The starting design is a 69-residue minibinder modelled against a bacterial dihydrofolate reductase. Its three helices all reach the target, and the third, with the loop that follows it, lays a run of leucines and phenylalanines against a largely nonpolar surface.

Target sequence: MDIVVYIATSLDGFIADKQGNIDWLINIDNPENSDFGFSEFLSDIDAIVMGRTTFETILSFDIEWPYIQPVFVLSNTMQELPLSLPANVTLMAGTAGEIKNTLNTLGYKRIYIDGGKTVQGFFAEDKVDELIITKIPVVLGEGIPLFISNSNKIEFSHCKTEVYLNSLVKSFYRKKII

Starting binder: METEEEKRERFKEFAKEFLKELKEEYDKVDPESVAKVMKKFRKEGRVDEEMLKQLFLLFLFFGFLFSSQ

A model of the two together, with the target as the first chain:
């Protein structure tokens, strides 16, 4: 089974500026209302893992719950979630390795990890099997990095690259088995 | 009748104003602050459902606001 990261960064590897601001993403011209392949990506995903803050932020938009897949919300404090959870949302706790093992035992095959802090945790334990990364043509210079310090390098093989709007470069990578 | 270009410019203006309000009033991006600013913008008629879905899709597809905490 595969842990899949799907995320966008600046050219220099940041997911947000220092204040968490994303105005550099808002300025992307999208005349065709493309979702940049996200719906197609989700169609191949068996379950979703996200941090508690990510989940609460989705709820704050007050829109119809966007996911049909099972969603596992991570809480390190085991605090209760809001009483009216979407039917497909469940709490989970543990390290990235424990979460991967639990989901593998439950029979899930492709797991989408959402949220930069959660993604950072999975990279820190070397638990990411596939990386789908979209480069936005901006150099931020500083910000919240996708990749934080890691004592070991992790090698990936390139699978394919797709270009959107003659601007956004989405590349697919699979972790090398050594 | 609003053109697609005019719709895009209106969305960009809304999104910039929304982020500015979050930064100025709350100095953070968290679920409570997002909800409060969204309620204000809805009450003042500064957002419609199309713009809201576009903003959410941008955040969802790229995952940035959800991970900056």
């Amino acid at each position: 089974m595969d842990i899949v990261v799907y995320i966008a960064t600046s050219l220099d590897g940041f997911i947000a500026d220092k204040q968490g601001n994303i105005d550099w993403l808002i300025n992307i011209d999208n005349p065709e209302n493309s979702d940049f392949g996200f719906s197609e990506f989700l169609s191949d995903i068996d379950a979703i893992v996200m941090g508690r803050t990510t989940f609460e932020t989705i709820l704050s938009f007050d829109i119809e719950w966007p996911y049909i897949q099972p969603v596992f919300v991570l809480s390190n404090t085991m605090q209760e979630l809001p009483l009216s959870l979407p039917a497909n949302v469940t709490l989970m706790a543990g390290t990235a390795g424990e979460i991967k093992n639990t989901l593998n035992t439950l029979g899930y095959k492709r797991i989408y990890i959402d949220g930069g802090k959660t993604v950072q945790g999975f990279f820190a334990e070397d638990k990411v099997d596939e990386l789908i990364i979209t480069k936005i043509p901006v150099v931020l210079g500083e910000g919240i990095p996708l990749f934080i310090s890691n004592s070991n390098k992790i090698e990936f093989s390139h699978c394919k690259t797709e270009v959107y709007l003659n601007s956004l470069v989405k590349s697919f990578y699979r972790k090398k088995i050594i | 009748m609003e053109t697609e270009e005019e719709k895009r410019e209106r969305f960009k203006e809304f999104a910039k104003e929304f982020l500015k309000e979050l930064k100025e009033e709350y100095d953070k991006v968290d679920p409570e602050s997002v909800a409060k600013v969204m309620k204000k913008f809805r009450k003042e008629g500064r957002v419609d459902e199309e713009m809201l879905k576009q903003l959410f899709l941008l955040f969802l597809f790229f995952g940035f606001l959800f991970s900056s905490q």

Every structure and effect described here is computed, not measured. Each mutant is made from and compared with the baseline, the best design so far, and its mutations are carried forward only if it improves on that design.

In K12R/F66Y, the binder gives up a first-helix lysine resting on target N27 and a loop phenylalanine touching target T57. The change is predicted to be neutral for binding. R12 meets target I26, while Y66 lies among target I15, G116, K117 and I144 and hydrogen-bonds to Q120. Binder F64 loses target I15, so contacts seem to be traded with little net benefit.

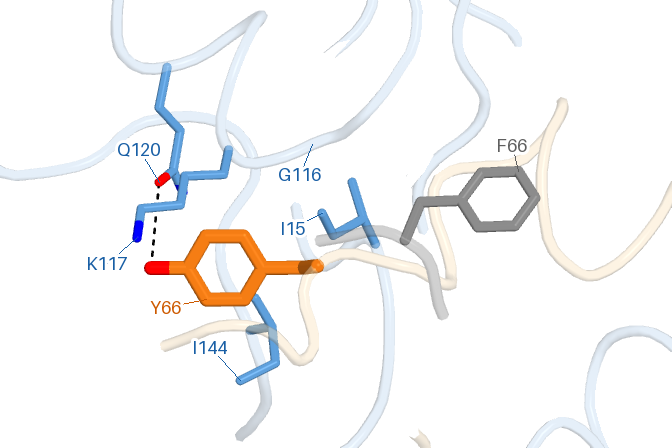
F66Y with target I15, G116, K117, Q120 and I144, showing the old side chain in gray, the new in orange and target residues in blue. Dashes in these pictures mark polar contacts in a single prediction; a bond that most other predictions lack is treated as absent in the text.

F62L/Q69L replaces a third-helix ring that leans on target L25 and the terminal glutamine, which grazes target K117. In a word, the prediction is neutral. L62 keeps target L25 and adds A8, including a hydrogen bond between backbones, and L69 reaches target G20 and I144. The added contacts bring no evident advantage.

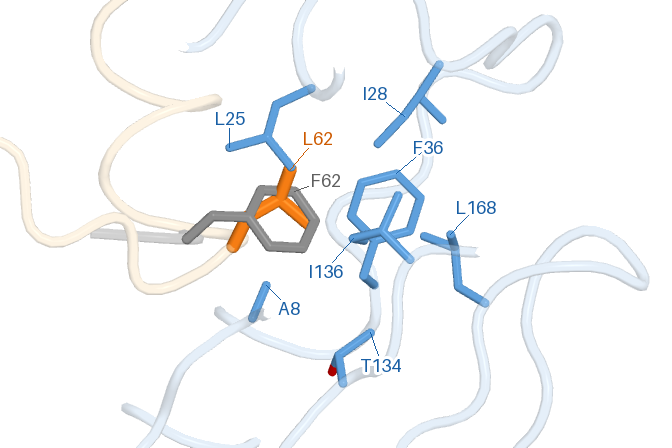
F62L with target A8, L25, I28, F36, T134, I136 and L168.

F62I/Q69R alters the same pair, beside target L25 and K117, with a branched side chain and a charged one. The binding outlook is likely neutral. The pose shifts, I62 touches target I22 and L25, and R69 finds no lasting partner. On this baseline, a smaller hydrophobic residue appears able to stand in for the binder's F62.

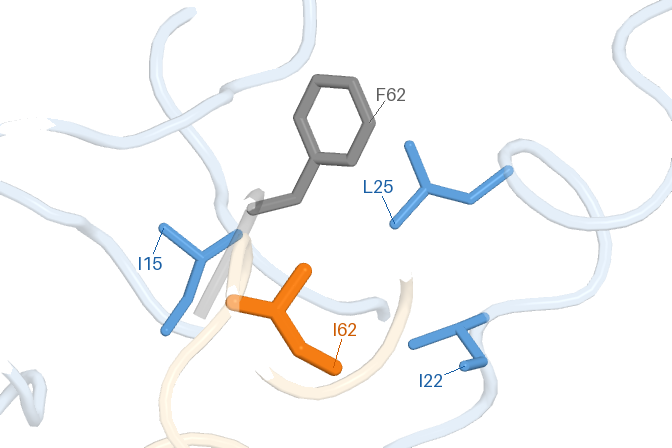
F62I with target I15, I22 and L25.

A35I/F56D enlarges a second-helix alanine next to target S60 and substitutes an acid for a third-helix ring nestled among target I58, F61, I63 and P66. The variant shows a predicted loss of affinity. It cannot be placed reliably, so its contacts are unknown. Burying a carboxylate in that oily patch is probably costly, although crowding by the isoleucine may also matter.

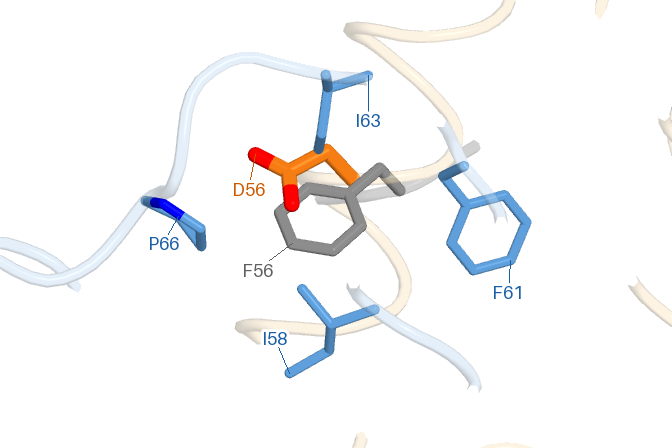
F56D with target I58, F61, I63 and P66.

L52I/L55I moves the branch point of two third-helix leucines, which touch target I63 and F61 respectively. This leaves modelled binding essentially unchanged. I52 spans both target residues and I55 stays against target F61, suggesting that this patch tolerates modest changes in hydrocarbon shape.

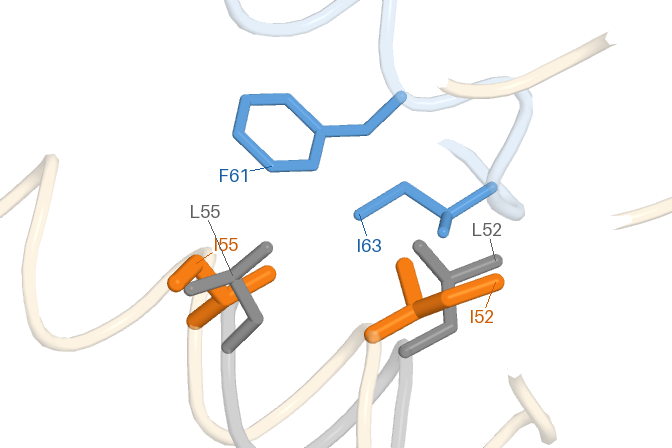
L52I/L55I with target F61 and I63.

A15R/L52I repeats the mutation beside target I63 and lengthens a first-helix alanine that sits against target I26. The change is predicted to help binding, and this mutant becomes the baseline. R15 hydrogen-bonds to target N27 and the backbone of I26 and I28, while I52 again spans target F61 and I63. The pose shifts, and binder R42 gains a hydrogen bond to the backbone of target F61. Arginine's reach and multiple donors suit exposed carbonyls, making it a plausible contributor, though it is never tested alone.

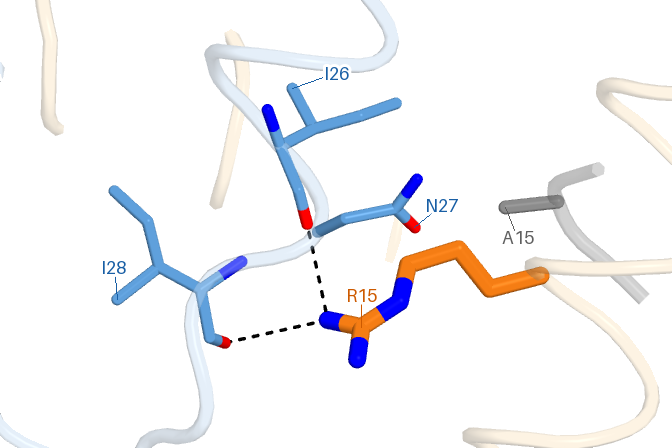
A15R with target I26, N27 and I28.

V34Y/F62M/G63F acts on this shifted pose. Binder V34 touches target S60 and F61, and binder G63 skims target Y6, I7, Y112 and D114. Binder F62 now fills a pocket of target A8, L25, I28, F36, T134, I136 and L168, with a backbone hydrogen bond to A8. The predicted result, in a word, is worse. M62 retains only target L25, Y34 scarcely reaches target I22, and F63 meets target Y6, I7 and D114. The new ring may fail to repay the loss of the pocket, but the three effects cannot be separated.

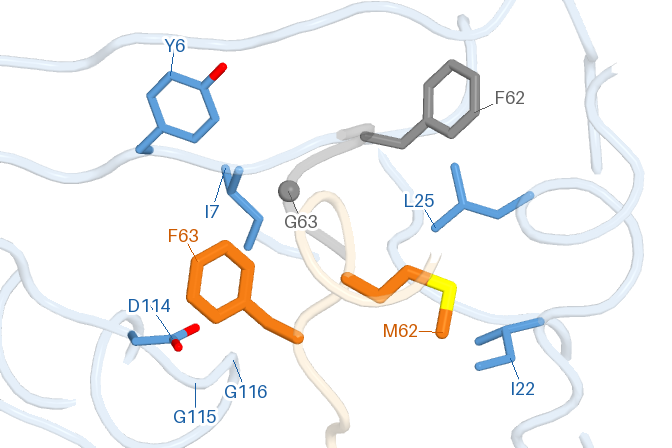
F62M/G63F with target Y6, I7, I22, L25, D114, G115 and G116.

F61E/L65S makes two binder residues polar: a third-helix ring lying against target D35, F36 and F38, and a loop leucine against target T54 and I58. The outlook for binding is likely negative. E61 keeps only target D35, and S65 moves to target I15. Exchanging aromatic packing for an acid beside another acid is a likely penalty, as is shedding the leucine's nonpolar surface.

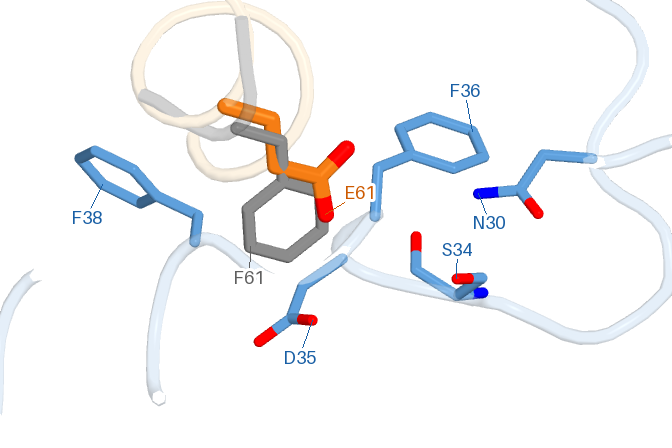
F61E with target N30, S34, D35, F36 and F38.

L19F/Q54E changes a first-helix leucine touching target D23 and I26, along with a third-helix glutamine that has no regular partner. Predicted affinity falls. F19 adds target I22 and E54 brushes target N33, but salt bridges from binder K12 to target D29 and binder R42 to target D62 disappear. The larger ring may nudge the helices, or extra negative charge may suit this acidic region poorly.

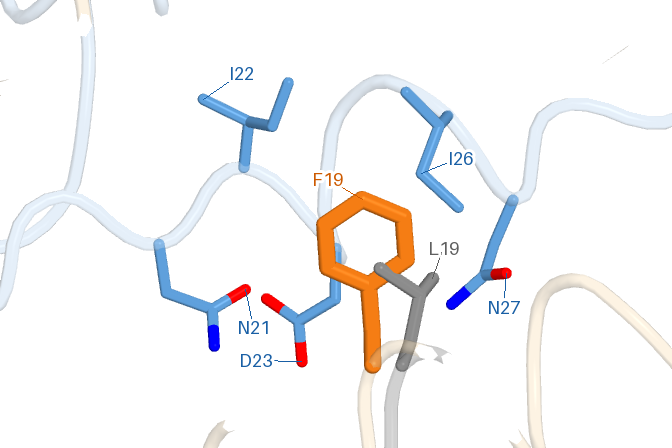
L19F with target N21, I22, D23, I26 and N27.

P31A/Q69N trims a second-helix proline seated on target T53, E56 and T57, and the terminal residue that skirts target K117 and I144. Computed binding stays about the same. A31 only grazes target T57 and S60, and N69 holds no persistent contact. The proline's packing therefore seems to contribute little.

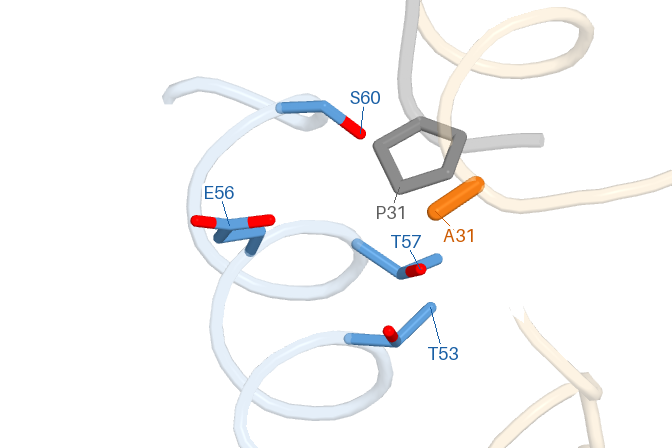
P31A with target T53, E56, T57 and S60.

R8F/I52T/F64Y spans the binder. In the first helix R8 touches target P31, in the third I52 touches target F61 and I63, and in the loop F64 lies among target I15, A16, I22 and L25. The change is expected to help binding, and all three mutations join the baseline. F8 stretches along target D29, N30 and P31, T52 has only a glancing contact with target I63, and Y64 keeps its neighbours except A16. Binder R15 takes over the salt bridge to target D29 from K12 and gains a hydrogen bond to the backbone of target N27. A closer fit along this target loop may explain the gain, though no single mutation can be credited.

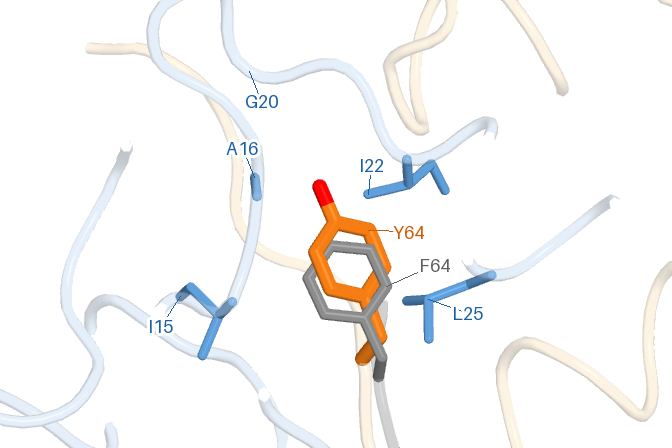
F64Y with target I15, A16, G20, I22 and L25.

E50Q/L65T neutralises a third-helix glutamate at the edge of target N33 and replaces a loop leucine that contacts target T54 and I58, its backbone hydrogen-bonded to T54. Neutral best sums up the prediction. Q50 has no settled contact, while T65 meets target I15, G115 and G116 and hydrogen-bonds to the G116 backbone. One set of loop interactions apparently substitutes for another.

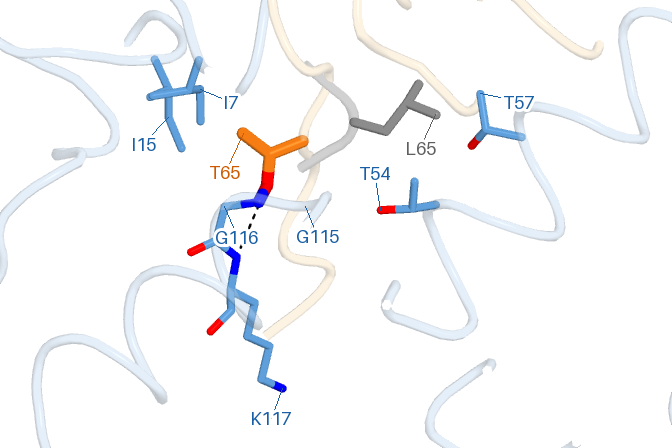
L65T with target I7, I15, T54, T57, G115, G116 and K117.

F56V/L60R shrinks the binder ring held by target I58, F61, I63 and P66, and puts a charge in place of a third-helix leucine beside target F38, P66 and Y67. The effect on binding is likely negative. V56 reaches only target F61 and I63, whereas R60 keeps the leucine's neighbours and hydrogen-bonds to target Y67. That bond may be too little to offset an underfilled patch and a charge in nonpolar surroundings.

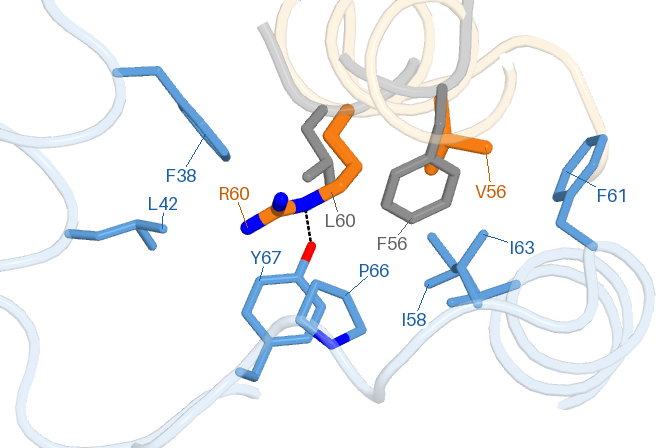
F56V/L60R with target F38, L42, I58, F61, I63, P66 and Y67.

F59M/Y64M exchanges two binder rings for methionine. F59, in the third helix, touches target I22 and F61, and Y64 touches target I15, I22 and L25. The variant gains predicted affinity and becomes the baseline. M59 keeps target I22, and M64 sits against target A8 and L25. The contacts alone do not explain the improvement, but flexible thioether chains may fit here with less strain than rigid rings.

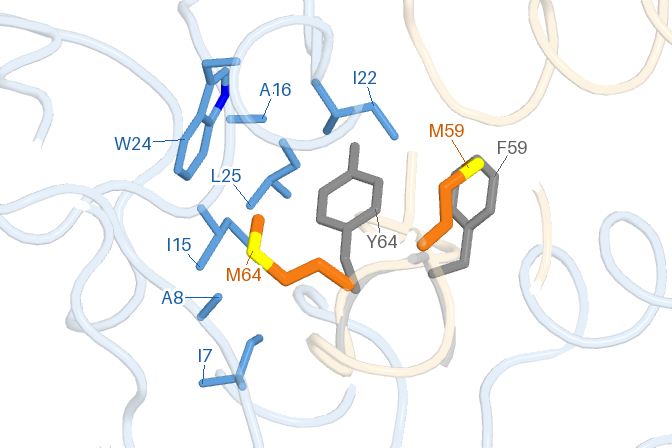
F59M/Y64M with target I7, A8, I15, A16, I22, W24 and L25.

K23R/F62K alters a first-helix lysine with no stable target contact and the ring occupying the pocket around target A8, L25 and I136. It greatly weakens predicted binding. The pose shifts, and K62 keeps only L25 of that pocket while hydrogen-bonding to the backbone of target I15. R23 forms a salt bridge with target D23, which does not rescue the design. A charged amine is presumably a poor occupant for so hydrophobic a site.

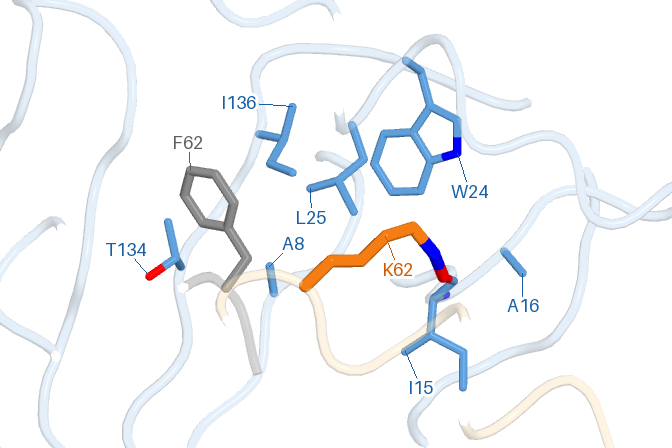
F62K with target A8, I15, A16, W24, L25, T134 and I136.

F8W/D30L/F61K changes the binder ring along target D29, N30 and P31, a loop aspartate against target G20, and the ring on target D35, F36 and F38. The change is predicted to hurt binding severely. No dependable pose emerges, so contacts offer no explanation. The result agrees with the mutant containing F61E in suggesting that binder position 61 prefers a ring to either charge, though both carry other mutations.

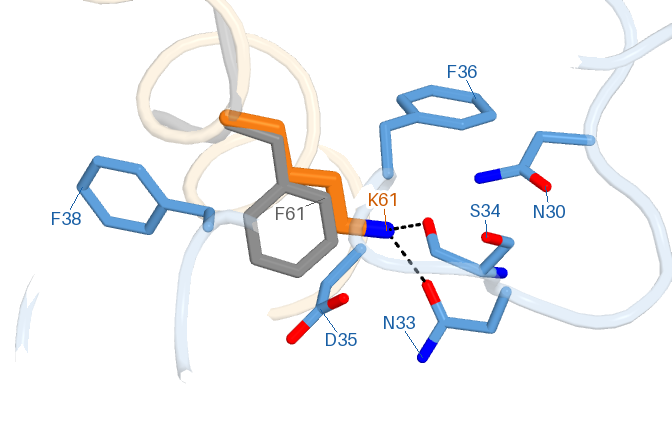
F61K with target N30, N33, S34, D35, F36 and F38.

The best design overall is the baseline reached with F59M/Y64M. It differs from the start by R8F/A15R/L52T/F59M/F64M, has a confidently modelled interface and is predicted to bind far better.

Final binder: METEEEKFERFKEFRKEFLKELKEEYDKVDPESVAKVMKKFRKEGRVDEEMTKQLFLLMLFFGMLFSSQ

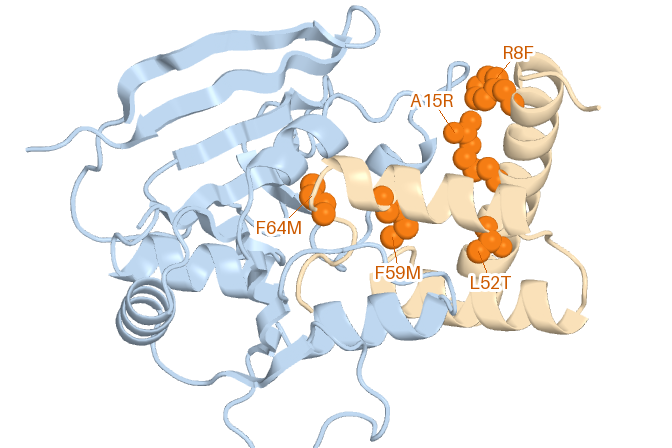
The final complex, with the target pale blue, the binder pale orange and side chains that differ from the start as orange spheres.

Against this target, the predictions favor a hydrophobic third helix with phenylalanines at binder positions 56, 61 and 62. These cover, respectively, the target's I58–P66 patch, its F36 and F38 rings, and the pocket around its A8, L25 and I136. Nearby they favor nonaromatic hydrophobic residues: leucine at binder position 60 and, as a pair, methionines at 59 and 64. Along target I26 to P31, the preferred designs carry an arginine at binder position 15 to engage the backbone and D29, and a phenylalanine at 8 to lie along the loop. Binder positions 31, 52 and 69 appear more tolerant.

The predictions disfavor mutants that put charge at binder positions 56, 60, 61 or 62, shrink 56, or give up the pocket once F62 fills it. Because the mutations come in groups, these assignments remain inferences, but a new hydrogen bond or salt bridge repeatedly fails to make up for the loss of a well-seated aromatic ring.